# Reshaping a minibinder along a strand of a bacterial S26 peptidase

A lysine, charged at its tip but hydrocarbon along its stem, stood at the end of a largely hydrophobic strand in the target, a bacterial peptidase S26 domain-containing protein. An 86-residue minibinder was modelled against this strand. All structures were predicted, and every verdict on binding was computed from them rather than measured.

Target sequence: MFNLSGRWFPVVLWFMAAHLAFGRAYLVALNLTESLPGTIFLVEKGVMPARGELVAFRWEANWPYPHGSIFVKKLIGLPDSVVTANGRDFFVDGTSVGRAKERARTGEPLDIGLIGTIPEGHYYVAGSHPDSLDSRYRLTGWVGRNQIIGKAHRIF

Starting binder: SEEALRRALRDAIRRIRDRDDDDDDDFIIVIYLGDNQYVIDFGDDGIRIEKYSRDGVEEIFEADDPSIYDDIEELVDLIIDVIRSQ

Computed backbone of the complex, before any changes:
């Protein structure tokens, strides 16, 4: 008889049951890698960042992420900032933001974002990643104050 | 690395514990990991952890007990274990 597996089976079951007793902590098994590929932010709720700092806001659309997902982008434009474009190349107060890609990473076409003067209560955001879905695109638009959670700090 | 996440969590929890009694500022930690987003809301009366995925939003942990902040290392271990179980 394989006594090791037989004797330890009740102990293993008890240990697994104890982990399930903390159940909500272990509902879905996910593997965190030794090298975290993700990014970690600390968000100060209710604190508005200055231009050039990171802002956390809730996603209003349902694609490509669920409504209410939190995005962190650089705050580039404030009320009264002027957004201009040369084709798909965007500028805020004369400073280049970058080019708006014609298609998302997954192939969906992306319409360019708004131009003109940013109204009160709205903000222009941009990320540095080539696939950033930000204010260069109509999907994201100019972020409303009601979407803003607060000032973000990158920890990792 | 997990060590970097632990340091970040420890620092965030210390900032919450050290805030002024008249200070009503709340903090969250947002972790982007793979296709998922984990949001840790550090409130006065405890913590809440939500998972955002393609399947929607799920609350994966809640504690309504301010004593959860009493032991920073225990709270860090708890948060890591919750996220790892996902």
């Amino acid at each position: 008889m394989f006594n090791l597996s037989g004797r330890w089976f009740p102990v293993v079951l008890w240990f697994m049951a104890a982990h399930l007793a903390f159940g909500r902590a272990y509902l879905v098994a996910l593997n965190l890698t030794e090298s975290l590929p993700g990014t970690i932010f600390l968000v100060e709720k209710g604190v508005m960042p200055a231009r050039g700092e990171l802002v956390a806001f809730r996603w209003e659309a349902n694609w490509p992420y669920p409504h209410g997902s939190i995005f962190v982008k650089k705050l580039i434009g404030l009320p009264d900032s002027v957004v201009t474009a040369n084709g798909r190349d965007f500028f805020v107060d004369g400073t280049s933001v970058g080019r708006a890609k014609e298609r998302a990473r997954t192939g969906e076409p992306l319409d360019i974002g708004l131009i003109g003067t940013i109204p009160e209560g709205h903000y222009y955001v941009a990320g540095s990643h080539p696939d950033s879905l930000d204010s260069r695109y109509r999907l994201t638009g100019w972020v409303g104050r009601n979407q803003i959670i607060g000032k973000a700090h990158r920890i990792f | 690395s997990e060590e970097a996440l632990r340091r970040a969590l420890r620092d965030a929890i210390r900032r919450i514990r050290d805030r002024d009694d008249d200070d009503d500022d709340d903090f969250i930690i947002v972790i982007y990991l793979g296709d998922n987003q984990y949001v840790i809301d550090f409130g006065d009366d405890g913590i809440r952890i939500e998972k955002y995925s393609r399947d929607g939003v799920e609350e994966i942990f809640e504690a309504d007990d301010p004593s959860i902040y009493d032991d920073i290392e225990e709270l860090v271990d708890l948060i890591i274990d919750v996220i790892r179980s996902q």

The binder's first strand paired with the target through backbone hydrogen bonds, joining binder D26, I28, V30 and Y32 to target K45 (that lysine), V43, F41 and T39, respectively. Its first helix covered target L36, I40, L42, I155 and F156, while its second and third strands reached target G68, S69 and I70. Binder D41 formed a salt bridge with target K45.

Each variant was made from, and compared with, the best design so far, called the incumbent.

## 1. I28->F

Binder I28, in the first strand, lay against target V43 and K45. With phenylalanine there, predicted affinity fell, and the starting design remained the incumbent.

The ring kept those contacts and also reached target I70 and I149, but the binder shifted. The larger side chain probably fitted only at the expense of the overall seating.

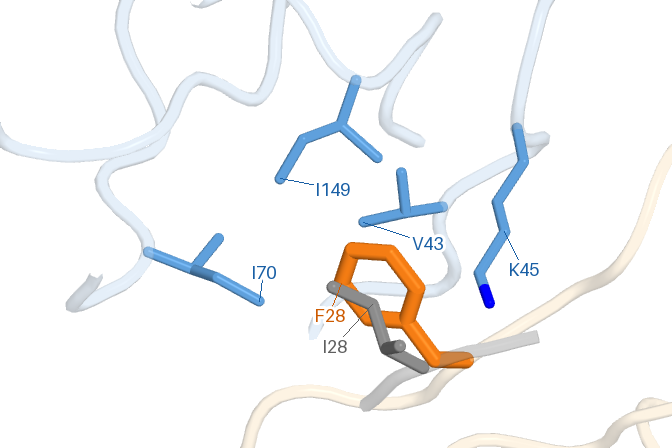
I28->F is shown with the old side chain in gray, the new one in orange, and target V43, K45, I70 and I149 in blue. The close-ups each come from a single predicted structure, whose polar contacts are dashed; the text counts only contacts that most of the models share.

## 2. F27->H/I31->V/Y38->F/D81->K

In the first strand, binder F27 touched target L42 and E44, and binder I31 touched target I40. Binder Y38 (second strand) and D81 (third helix) had no lasting target contact. The variant was expected to be a weaker binder and was dropped.

H27 retained target L42 but lost E44, while V31 still met target I40. The binder moved, parting its L33 from target P37. Histidine may have covered the leucine less well than phenylalanine, although no replacement was isolated.

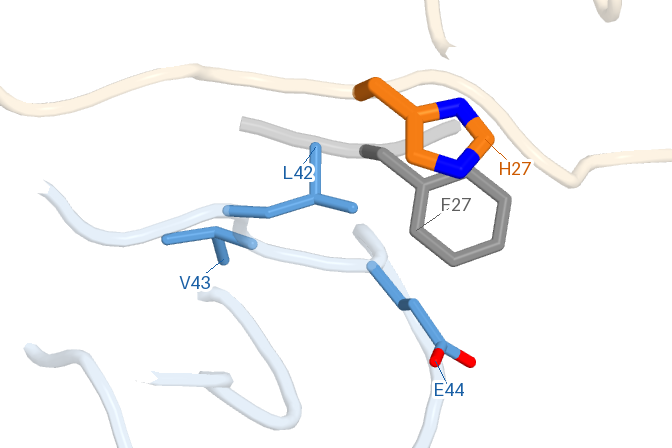
F27->H is shown beside target L42, V43 and E44.

## 3. I29->W

Binder I29, also in the first strand, only grazed target I40, F41 and L42. Tryptophan was predicted to be damaging and was not kept.

W29 pressed against target I40 and L42, but the binder was displaced, and its L5, A8 and L33 lost contact with target I40, I155 and P37, respectively. The indole apparently competed with the first helix for the same surface.

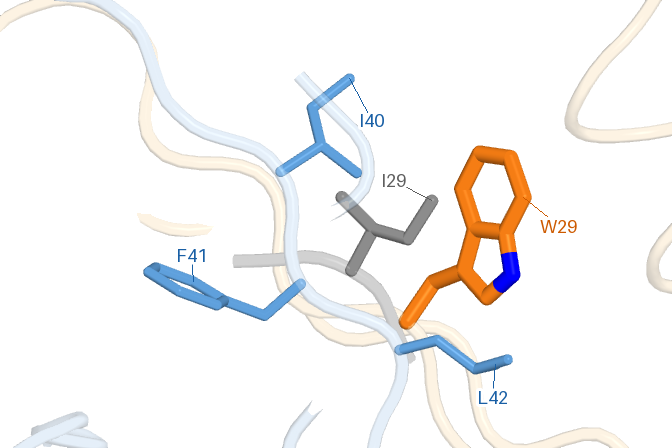
I29->W is shown with target I40, F41 and L42.

## 4. D26->G/G43->D

Binder D26, in the loop before the first strand, rested against target K45 and bonded to its backbone. Binder G43, in the second strand, had no steady partner. Predicted binding was improved, and this variant became the incumbent.

G26 preserved the backbone bond, and neighbouring D25 gained both packing and a backbone hydrogen bond with target K45. Binder I28 no longer packed against target V43, and D43 made no stable contact. Glycine may have let the loop settle around the lysine, though the added aspartate could also have contributed.

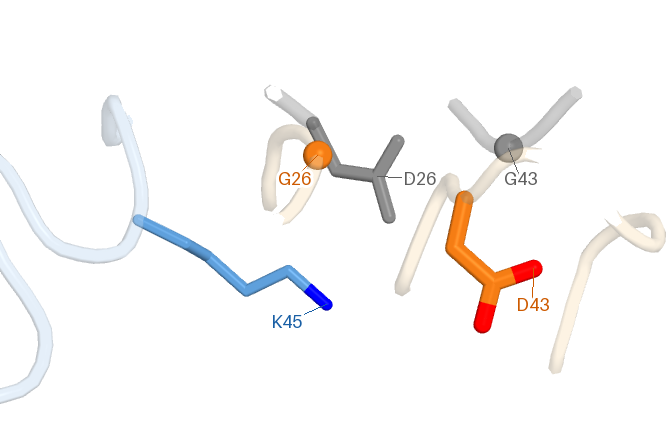
D26->G/G43->D is shown with target K45.

## 5. G26->D/Y32->T

Binder G26 bonded to the backbone of target K45. At the strand's other end, binder Y32 paired with target T39, lay against T39 and F41, and hydrogen-bonded to the backbone of target I70. Predicted affinity fell sharply, so the incumbent stood.

T32 kept only the backbone pairing. In the shifted complex, binder D25 lost its hold on target K45 and approached the like-charged target E44. Repulsion at one end and lost contacts at the other were both plausible causes, and they could not be separated.

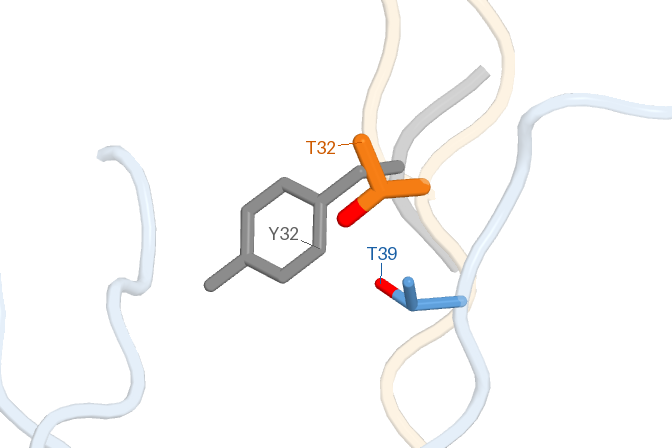
Y32->T is shown near target T39, with the old binder laid onto the new pose.

## 6. I29->Y

Tyrosine replaced binder I29, which lightly brushed target I40, F41 and L42. Predicted binding was reduced, and isoleucine stayed.

Y29 reached target I40, L42 and I155, while binder F27 lost target E44. As with tryptophan, extra contact brought no predicted benefit, suggesting that a large aromatic ring crowded this part of the interface.

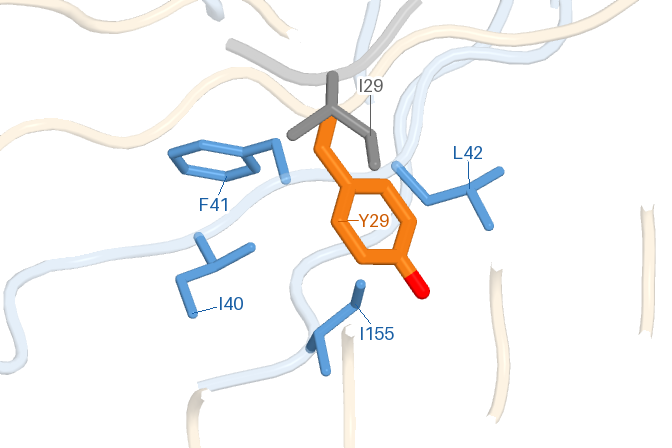
I29->Y is shown among target I40, F41, L42 and I155.

## 7. F27->N

The ring of binder F27 lay across target L42 and E44. With asparagine in its place, the variant was expected to be a much weaker binder and was discarded.

N27 scarcely reached the target strand, the binder moved, and its A8 lost target I155. Together with the histidine in variant 2, this suggested that the position needed a broad nonpolar surface.

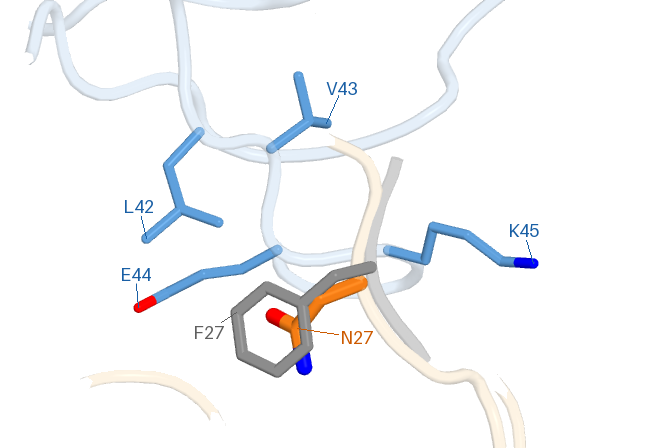
F27->N is shown alongside target L42, V43, E44 and K45.

## 8. I28->P/V39->I/F42->Y/Y52->I

Binder I28 paired with target V43 and touched K45. In the second strand, binder V39 met target I70 and binder F42 grazed target K45; in the third, binder Y52 covered target G68 and S69. The combination was predicted to be severely damaging and was rejected.

No reliable arrangement of the complex emerged, so new contacts could not be assigned. Proline lacks the amide hydrogen used in strand pairing, which made it a likely but unproven cause.

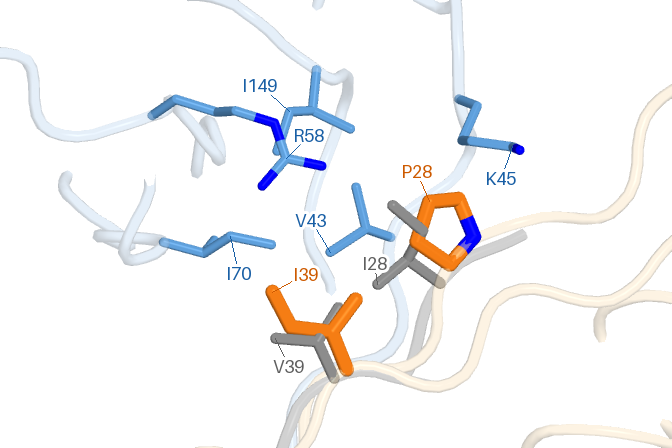
I28->P/V39->I is laid onto the earlier design's pose, near target V43, K45, R58, I70 and I149.

## 9. I28->V

Valine shortened binder I28, the partner of target V43 and K45, by one carbon. The replacement was predicted to be tolerated, with binding about unchanged, and the incumbent kept its isoleucine.

V28 maintained both interactions, and binder I29 now packed against target L42. Valine and isoleucine are both hydrophobic, beta-branched and well suited to strands, which probably made them interchangeable here.

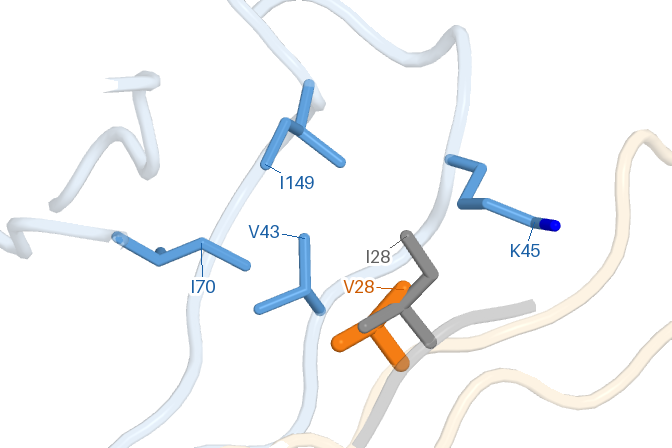
I28->V is shown with target V43, K45, I70 and I149, the old binder overlaid on the new pose.

## 10. I28->N

Binder I28, still paired with target V43 and resting on K45, was exchanged for asparagine. Predicted binding was greatly reduced, and the incumbent was retained.

N28 kept the backbone bond and touched both target residues, so the contacts did not explain the loss. Possible reasons were the cost of stripping water from an amide and the low strand propensity of asparagine.

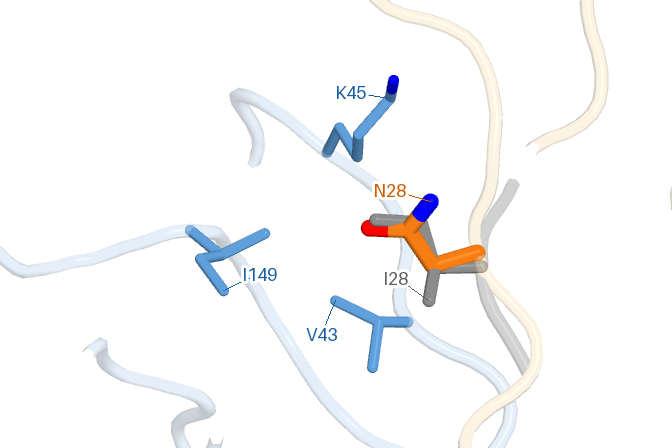
I28->N is shown with target V43, K45 and I149, the old binder overlaid on the new pose.

## 11. A8->L/G26->K/L33->R/S53->A

Binder A8, in the first helix, touched target I155, and binder G26 bonded to target K45. Binder L33, in the first strand, met target P37, while the binder's loop residue S53 skimmed target P66. Predicted affinity fell, and none of the replacements was carried forward.

L8 added contact with target L42 as binder R15 lost it, and R33 found no steady partner. K26 lay against target K45, while binder D25 lost its interactions there. Placing one lysine beside another may have unsettled the loop, but the other replacements could have shared the blame.

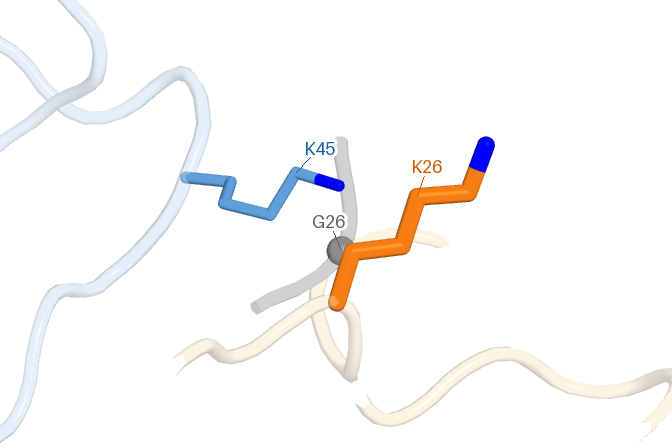
G26->K is shown next to target K45.

## 12. G26->A/F27->Q/I28->K/I29->E

These consecutive binder residues ran along the target strand: G26 and I28 paired with target K45 and V43, F27 covered target L42 and E44, and I29 lay loosely near target I40 to L42. The variant was expected to be a far weaker binder and was set aside.

The binder could not be placed with confidence. Turning three hydrophobic side chains into polar or charged ones probably spoiled the match to the target's nonpolar strand.

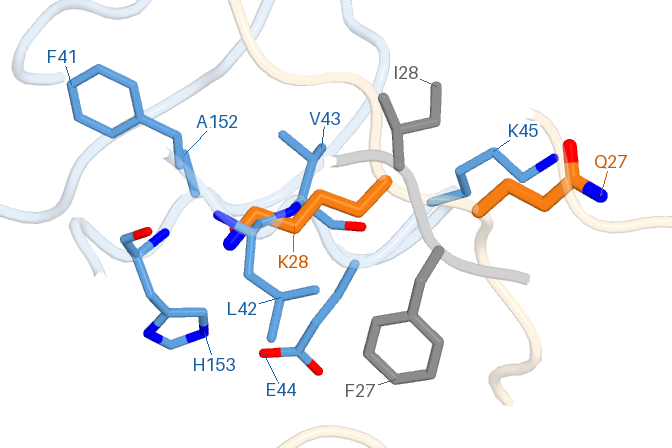
F27->Q/I28->K is laid onto the earlier design's pose, beside target F41 to K45, A152 and H153.

## 13. Y32->N

Besides pairing with target T39, binder Y32 lay against target T39 and F41 and bonded to the backbone of I70. Asparagine was predicted to be advantageous, and the variant became the incumbent.

N32 gave up the tyrosine's side-chain contacts but kept the pairing and added a hydrogen bond to target T39. In the first helix, R15 gained target I155 as A8 lost it, and I16 reached target L42. The amide probably suited the threonine's hydroxyl. Binder T32 in variant 5 had made no such bond, so a small polar side chain was not necessarily enough.

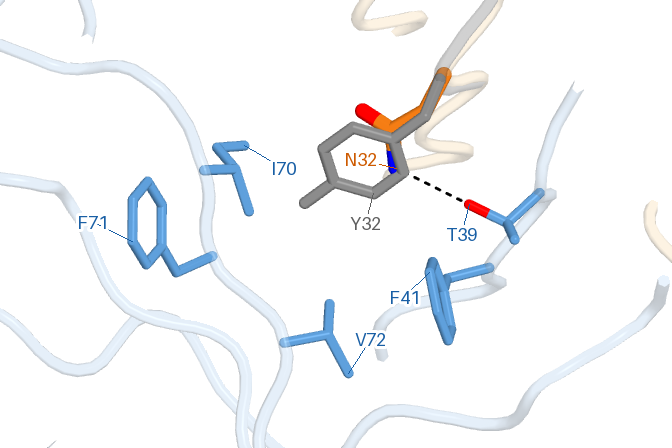
Y32->N is shown with target T39, F41, I70, F71 and V72.

## 14. N32->R/L33->R

Binder N32 hydrogen-bonded to target T39, while binder L33 now only brushed target P37 and G38. With two arginines, predicted binding was reduced, and the incumbent stood.

R32 kept the backbone pairing and reached target F41 and the backbone of I70, much as tyrosine had, and R33 touched target P37. The extra bond to T39 disappeared, however, and the binder shifted, rearranging its helix contacts. Losing that bond may have mattered, as may the adjacent positive charges.

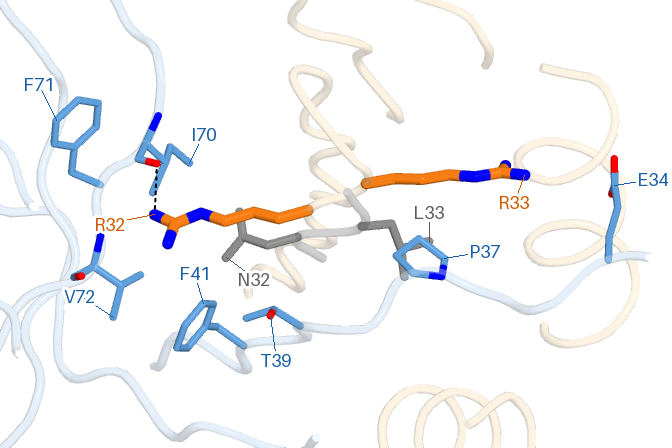
N32->R/L33->R is shown near target E34, P37, T39, F41 and I70, with the old binder laid onto the new pose.

## 15. I28->V/I31->V/D44->P/I49->V

Binder I28 paired with target V43 and touched K45, and binder I31 met target I40. Binder D44 (a loop) and I49 (third strand) made no lasting target contact. Predicted affinity rose, and all four replacements were kept.

V28 packed against both target V43 and K45, and V31 retained target I40. As the binder shifted, its D43 formed a salt bridge with target K45, its I29 met target L42, and its S1 reached target F156. Binder R15 and I16 lost their contacts.

Smaller side chains may have let the strands sit closer, and proline may have oriented the adjacent D43. No single replacement could be credited: I28->V had been neutral in variant 9, and I31->V had been part of the unsuccessful variant 2.

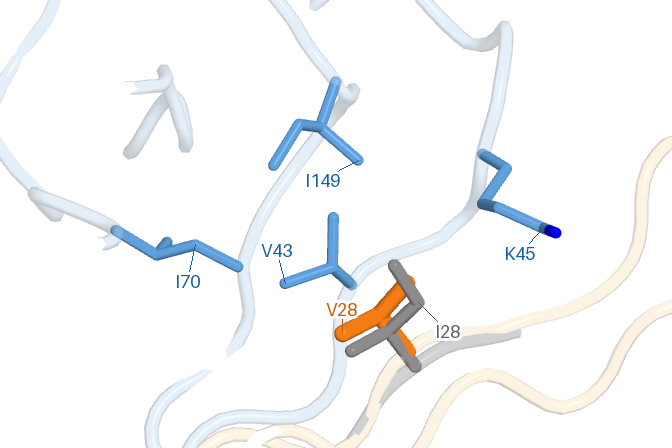
I28->V is shown beside target V43, K45, I70 and I149.

## The final design and the target's preferences

Variant 15 was the best design overall, carrying D26->G/I28->V/I31->V/Y32->N/G43->D/D44->P/I49->V. Its interface was modelled with confidence, and it was expected to be a far stronger binder than the starting design.

Final binder: SEEALRRALRDAIRRIRDRDDDDDDGFVIVVNLGDNQYVIDFDPDGIRVEKYSRDGVEEIFEADDPSIYDDIEELVDLIIDVIRSQ

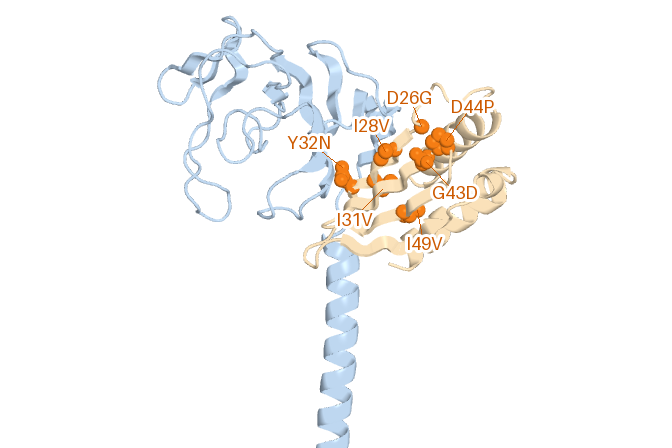
The whole final complex is shown with the target in pale blue, the binder in pale orange, and side chains that differ from the start as orange spheres.

The predictions favoured a binder strand paired through positions 26, 28, 30 and 32 with target K45, V43, F41 and T39. They favoured a hydrophobic middle for that strand: phenylalanine at 27, valine or isoleucine at 28 and 31, and isoleucine at 29. Binder V30, Q37 and V39 met target I70, binder Y52 covered target G68 and S69, and the first helix touched target I40 and F156, although none of these was tested alone.

Polar interactions were favoured at the ends. Asparagine at binder position 32 bonded to target T39, while binder D25, G26, D41 and D43 surrounded target K45.

The predictions disfavoured large aromatic rings at binder positions 28 and 29 and polar side chains at 27 and 28. Proline at 28, lysine at 26 and arginine at 32 or 33 also fared poorly, though only ever tried in combinations. Side chains that fitted the paired strands generally did better in the models than those that simply touched more of the target.